The target, a succinate dehydrogenase flavoprotein subunit from Rhodobacterales: MRILQAISVAFTLGACLQANDAAGTVARNTAKTVVNGVVAQKFIGVNAAPITDCVIDNASRGEIFEIAKAGATSVIPATVEIVTGIAPRPDTMHCISKNGLGLFT

The starting design, a 93-residue minibinder: SEIIDELKKIDKKGGKPNRVIREKKDGIVEFLRSDGSVMFFYKLKKEKHRKELIRIVEKYLKLFKKEGVSEKLFEKALIDILKLVFIAIKDDY

Predicted structure:
């Protein structure tokens, strides 16, 4: 009983971790598309990809999954709030400013 | 960098906001080189955001005159402008 329960728990955890790794990759790529759609409307005539990358690179895994949900449905105010909450973080702003200088230089 | 060099030229010509930015229809704000050509632009739909951008530009033009145009001071200017852009994104939804 206890050995069977321990094996079952370990198997379940392994399956969840494996599924999360694959879902994490898909979610990150989807979140990049969503964030680019949110920010690109303000940056006419320049490539917003470095801004998008900086936002995603400074997002938590949970934030990435929440943003990625908009890829399956639509961008809603909650999506925008998460993105605009990540962007002003010091690490995100420094990332954008350094990559933004490179784009314009 | 090109941006810093163009700001130094604008500063020599009497660094007023209308030499750095130009408002267009449909909420487009163009950032200008010293010769008046467009370097890049943002879309700021609401007047309150465009007024805040002008205030930020005025702030940093004064600092550039006082302290000189440097990469570090320009980075601060860029961060203030980027924060405004993200506020505008949030407000527009």

The site is largely hydrophobic. The binder's third strand pairs with the target backbone at Lys42 and Ile44, while its third helix lies across target helices bearing Val39, Ile51, Thr84, Met93 and Leu101. All structures and binding outcomes here are predictions, with no measurements behind them.

Each variant changes the binder and is compared with the baseline, the best design so far.

## Variant 1

Problem: Should I expect changing phenylalanine 86 to valine to leave binding intact, or alter it?

Solution: Alter it, for the worse, the prediction says. On the third helix, Phe86 reaches target Val39, Ile51, Ala87, Met93 and Ile96. Valine meets only target Thr84, probably leaving that hydrophobic pocket unfilled.

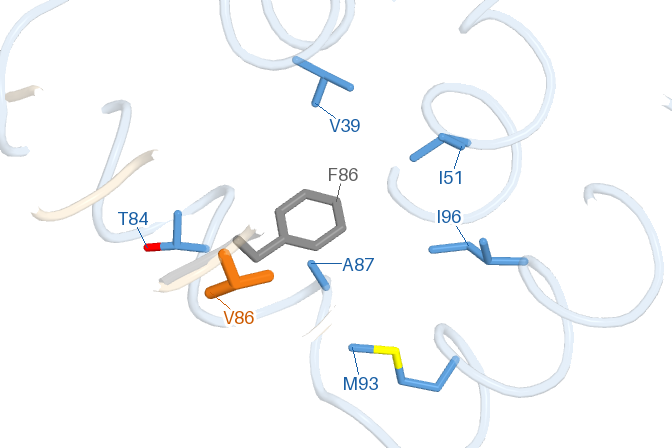
Phenylalanine 86 (gray) to valine (orange), with target residues including Val39, Thr84 and Met93 in blue. Throughout, dashed lines are the polar contacts of just the one model drawn; the text goes by what most predictions agree on, which may be fewer bonds.

## Variant 2

Problem: Does a variant changing phenylalanine 41 to isoleucine, lysine 45 to tryptophan and phenylalanine 86 to lysine retain less affinity than the baseline?

Solution: Yes, far less is predicted, and its placement is uncertain. Putting a charge in Phe86's pocket is a plausible cause, though the strand and loop changes may contribute.

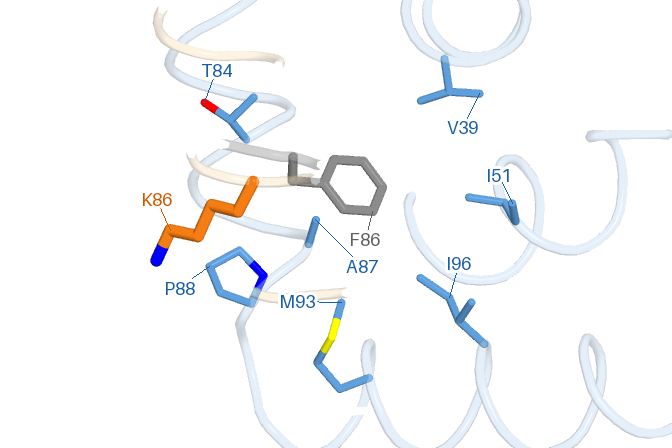
Phenylalanine 86 to lysine, overlaid on the baseline pose, near target Ile51 and Met93.

## Variant 3

Problem: How would you describe the impact of changing isoleucine 3 to methionine?

Solution: Negligible, by prediction. Ile3, on the first helix, has no stable partner. Methionine reaches target Leu103, apparently too peripheral a contact to matter.

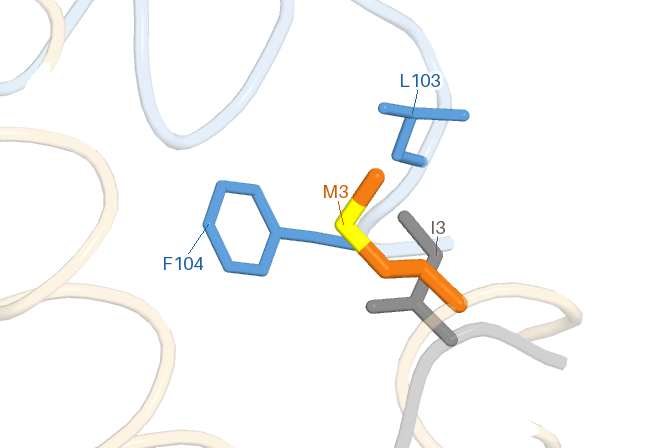
Isoleucine 3 to methionine, with target Leu103 and Phe104.

## Variant 4

Problem: For aspartate 92 to histidine, indicate the direction of any shift in binding.

Solution: Sharply downward in the model. Asp92, late in the third helix, forms a salt bridge with target Lys42. The variant has no reliable placement, plausibly because histidine lacks the negative charge.

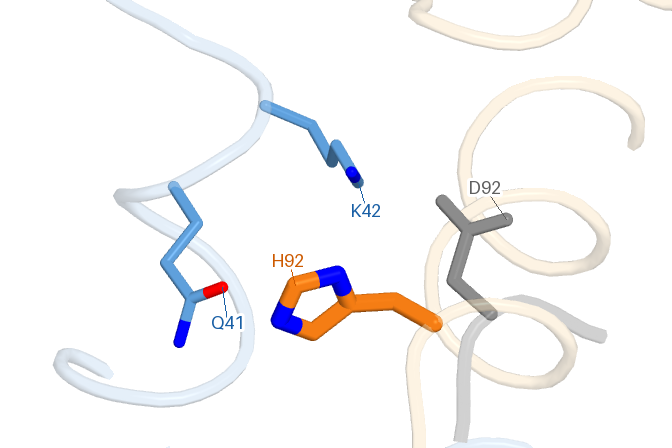
Aspartate 92 to histidine, with target Gln41 and Lys42.

## Variant 5

Problem: Might changing phenylalanine 40 to isoleucine, glutamate 75 to aspartate and isoleucine 89 to methionine make this a weaker binder?

Solution: Yes, it is predicted to be weaker. In the baseline, Phe40 rests on target Phe104, Glu75 hydrogen-bonds to target Ser97, and Ile89 meets target Val39, Lys42 and Thr84. The variant's pose is uncertain, and no single change can be blamed.

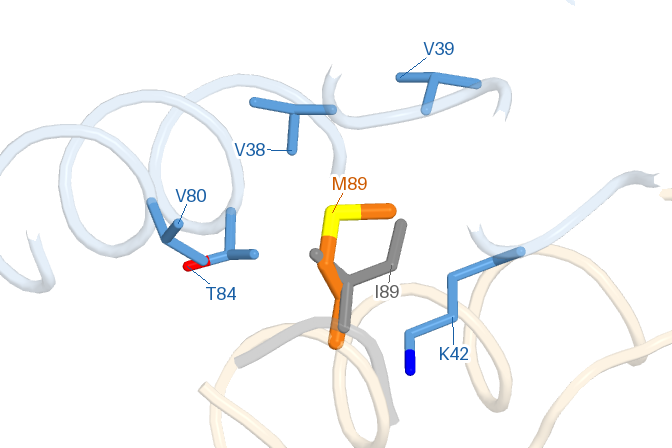
Isoleucine 89 to methionine, with target Val39, Lys42 and Thr84.

## Variant 6

Problem: Should I expect changing tyrosine 42 to phenylalanine to preserve binding, or alter it?

Solution: Alter it, for the better, as computed; this becomes the baseline. The strand residue keeps target Phe43 and adds target Leu101. Shedding the polar hydroxyl probably suits these nonpolar surroundings.

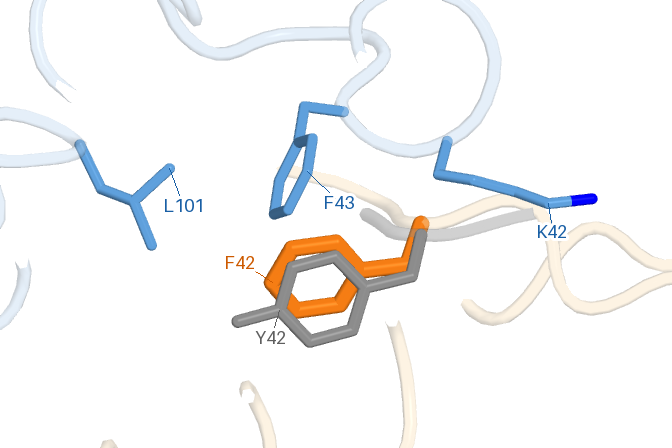
Tyrosine 42 to phenylalanine, with target Phe43 and Leu101.

## Variant 7

Problem: Does changing phenylalanine 41 to methionine, isoleucine 89 to methionine and aspartate 92 to glutamine leave less affinity than the baseline has?

Solution: Yes, far less is expected. Met41 keeps the backbone bond to target Ile44, but Met89 loses target Val39, and Gln92 only grazes target Lys42. The missing salt bridge is a likely contributor, given variant 4.

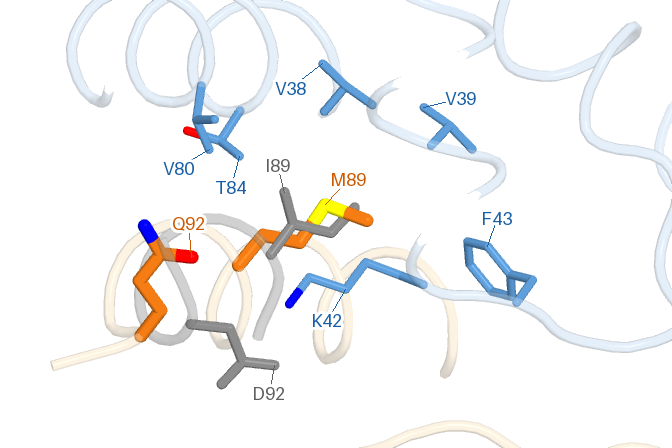
Isoleucine 89 to methionine and aspartate 92 to glutamine, with target Val39, Lys42 and Thr84.

## Variant 8

Problem: What is the impact of changing phenylalanine 42 to leucine?

Solution: Most likely negligible, as modelled. Leucine keeps target Phe43 but gives up target Leu101, suggesting that being nonpolar matters more here than that extra contact. The baseline keeps Phe42.

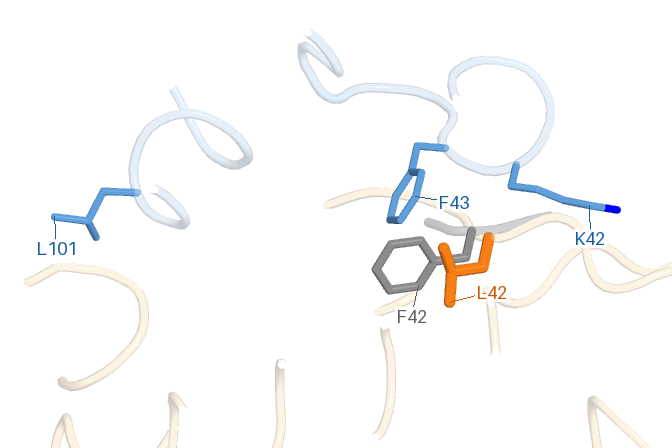
Phenylalanine 42 to leucine, with target Phe43 and Leu101.

## Variant 9

Problem: For phenylalanine 41 to lysine, phenylalanine 42 to leucine and glutamate 75 to lysine, which way does binding move?

Solution: Upward: predicted binding improves, and all three changes enter the baseline. Lys41 preserves the backbone bond to target Ile44, Leu42 stays on target Phe43, and Lys75 forfeits a hydrogen bond to target Ser97 and a salt bridge to target Lys98. Elsewhere, binder Lys43 adds a hydrogen bond to target Lys42. These mixed contacts do not clearly explain the gain.

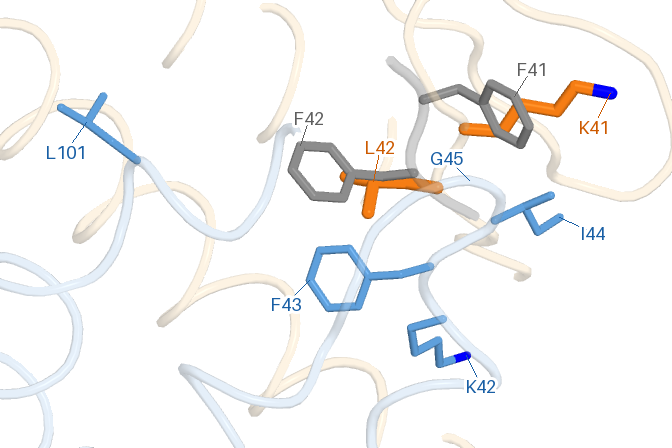
Phenylalanine 41 to lysine and phenylalanine 42 to leucine, with target Phe43 and Ile44.

## Variant 10

Problem: Could you tell me whether changing phenylalanine 40 to tyrosine, leucine 78 to methionine and isoleucine 79 to serine weakens the binder?

Solution: Yes, computed binding is weaker. Tyr40 keeps the same partners, Met78 shifts from target Gly100 and Leu103 to Ser97 and Leu101, and Ser79 scarcely reaches target Met93, which Ile79 covers. Poorer helix packing may be responsible, but no change is isolated.

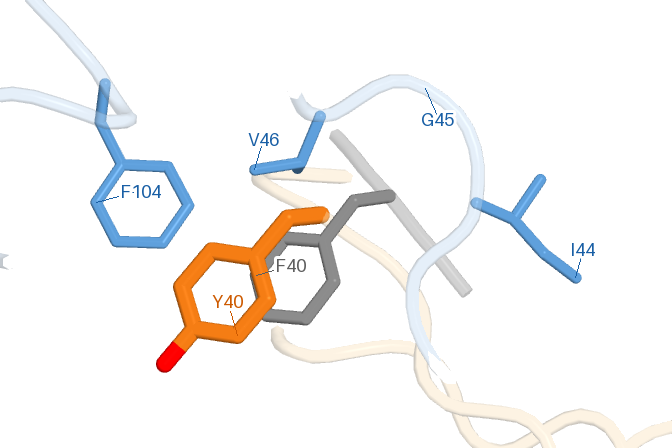
Phenylalanine 40 to tyrosine, with target Val46 and Phe104.

## Variant 11

Problem: Should changing phenylalanine 86 to tryptophan leave binding intact, or alter it?

Solution: Leave it intact, by prediction. Tryptophan keeps target Ile51, Ala87 and Met93, trading Val39 for Pro88. The pocket seems to accept either large aromatic, and Phe86 stays.

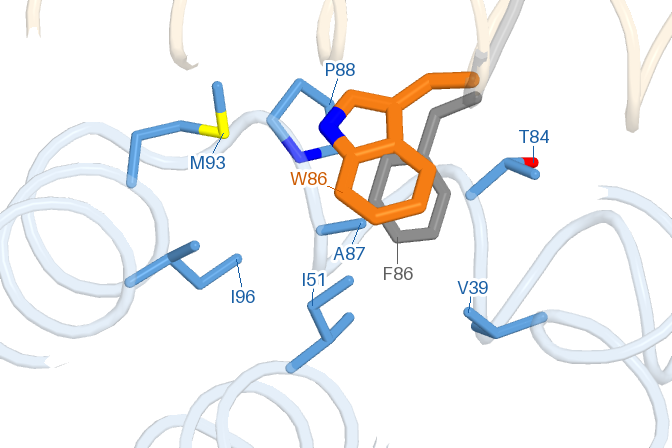
Phenylalanine 86 to tryptophan, with target Ile51, Ala87, Pro88 and Met93.

## Variant 12

Problem: Does the lysine 43 to aspartate variant retain less affinity than the baseline?

Solution: Yes, far less in the model, with no dependable pose. Binder Lys43 pairs backbone to backbone with target Lys42. Aspartate might seem a good charge match, but it is a poor strand former and may disrupt that pairing.

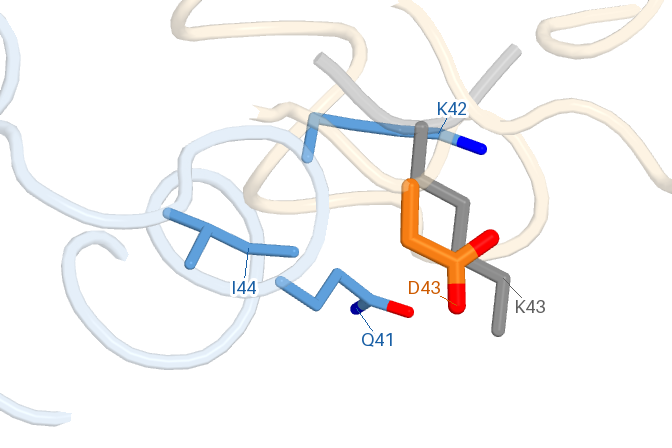
Lysine 43 to aspartate, overlaid on the baseline pose, near target Lys42 and Ile44.

## Variant 13

Problem: How would you describe the effect of changing isoleucine 79 to leucine?

Solution: Negligible, as computed. Leucine keeps target Met93 and Ser97 and adds Ile96, so these similar hydrophobic side chains appear interchangeable here.

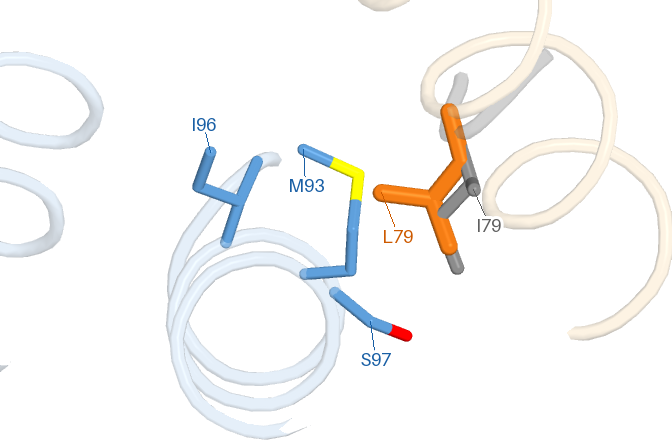
Isoleucine 79 to leucine, with target Met93, Ile96 and Ser97.

## Variant 14

Problem: For glutamate 2 to isoleucine, indicate the direction of any shift in binding.

Solution: No shift is predicted. Glu2 only brushes target Phe104, and isoleucine finds no lasting contact, consistent with a position at the interface's edge.

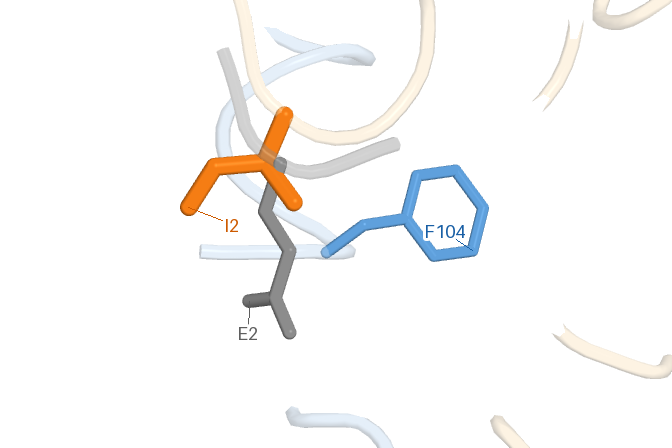
Glutamate 2 to isoleucine, with target Phe104.

## Variant 15

Problem: Might changing phenylalanine 40 to tyrosine, lysine 43 to glutamine and phenylalanine 86 to serine make this a weaker binder?

Solution: Yes, far weaker by prediction. Tyr40 keeps its partners, and Gln43 still pairs with target Lys42, though without the additional hydrogen bond. Ser86 touches only target Thr84, echoing variant 1, so the emptied pocket is the leading suspect.

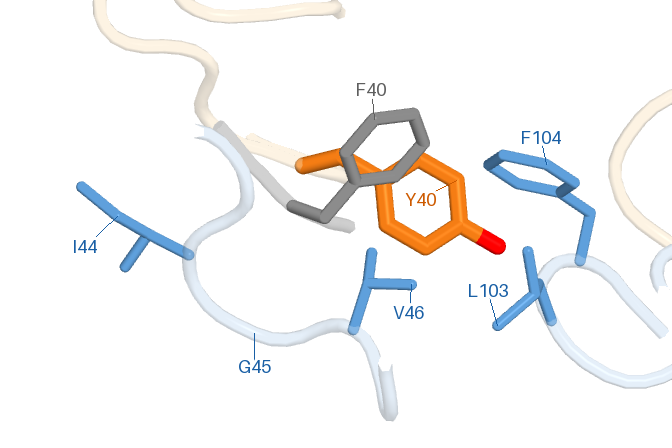
Phenylalanine 40 to tyrosine, near target Ile44, Val46 and Phe104.

## Variant 16

Problem: Should I expect changing lysine 43 to valine to leave binding intact, or alter it?

Solution: Alter it, for the better, as modelled; Val43 joins the baseline. It loses a hydrogen bond but keeps the backbone pairing, and now nestles against target Lys42 and Ile44. Unlike aspartate, valine favors strands and offers nonpolar surface, which may explain their opposite outcomes.

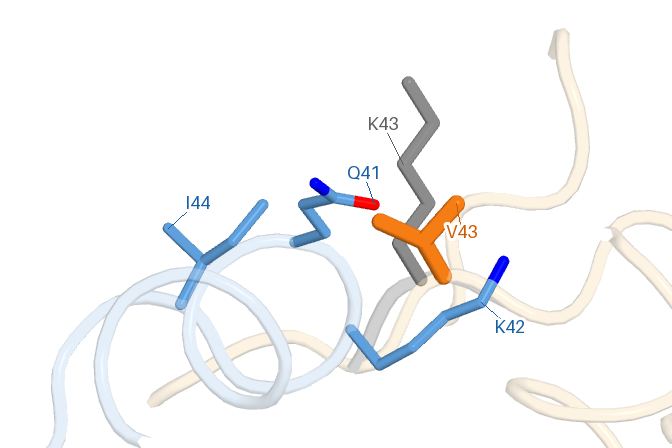
Lysine 43 to valine, with target Lys42 and Ile44.

## Variant 17

Problem: Does the lysine 90 to threonine variant hold less affinity than the baseline?

Solution: Yes, less is predicted. Lys90 lies against target Thr84 and forms a salt bridge with target Glu81. The shorter, neutral threonine hydrogen-bonds to Thr84, which apparently cannot replace the charge pair.

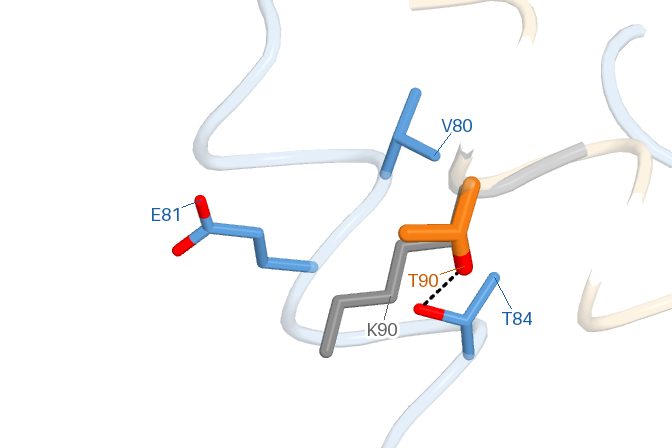
Lysine 90 to threonine, with target Glu81 and Thr84.

## Variant 18

Problem: How would you describe the impact of changing lysine 75 to leucine?

Solution: Negligible, the model suggests, so Lys75 stays. Leucine keeps target Leu101 and exchanges target Ser97 for Gly100. A positive charge seems unnecessary here.

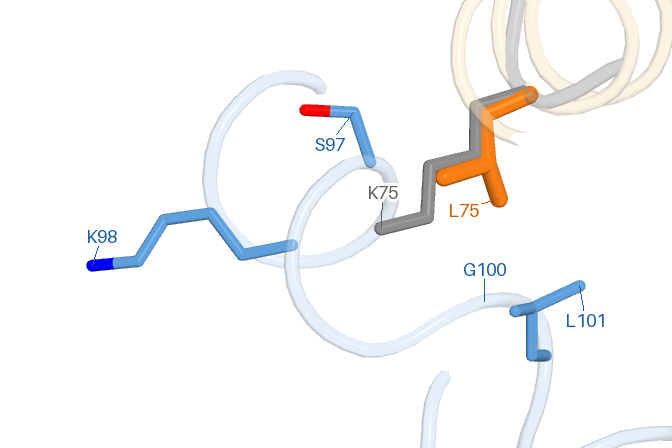
Lysine 75 to leucine, with target Ser97, Gly100 and Leu101.

## What the predictions favor

Variant 16 is the best design, with far better predicted binding than the start: SEIIDELKKIDKKGGKPNRVIREKKDGIVEFLRSDGSVMFKLVLKKEKHRKELIRIVEKYLKLFKKEGVSEKLFKKALIDILKLVFIAIKDDY

It carries phenylalanine 41 to lysine, tyrosine 42 to leucine, lysine 43 to valine and glutamate 75 to lysine.

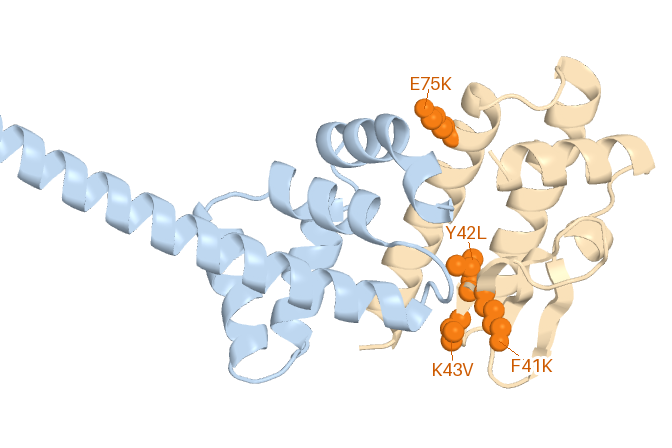
The final complex, with the target pale blue, the binder pale orange and side chains that differ from the start as orange spheres.

On the binder's third strand, the predictions favor keeping positions 41 and 43 paired with the backbone of target Ile44 and Lys42. They prefer phenylalanine or leucine at 42, against target Phe43, and valine at 43.

On the third helix, they favor a large aromatic at 86 for the pocket around target Ile51 and Ala87, lysine at 90 for target Glu81, and aspartate at 92 for target Lys42. Keeping binder Phe40, Leu78, Ile79 and Ile89 looks prudent, though that evidence comes from combined changes. Positions 2, 3 and 75 appear tolerant.

The changes to avoid are a small or charged residue at 86, tyrosine at 42, aspartate at 43, and any that sacrifice the salt bridges at 90 and 92.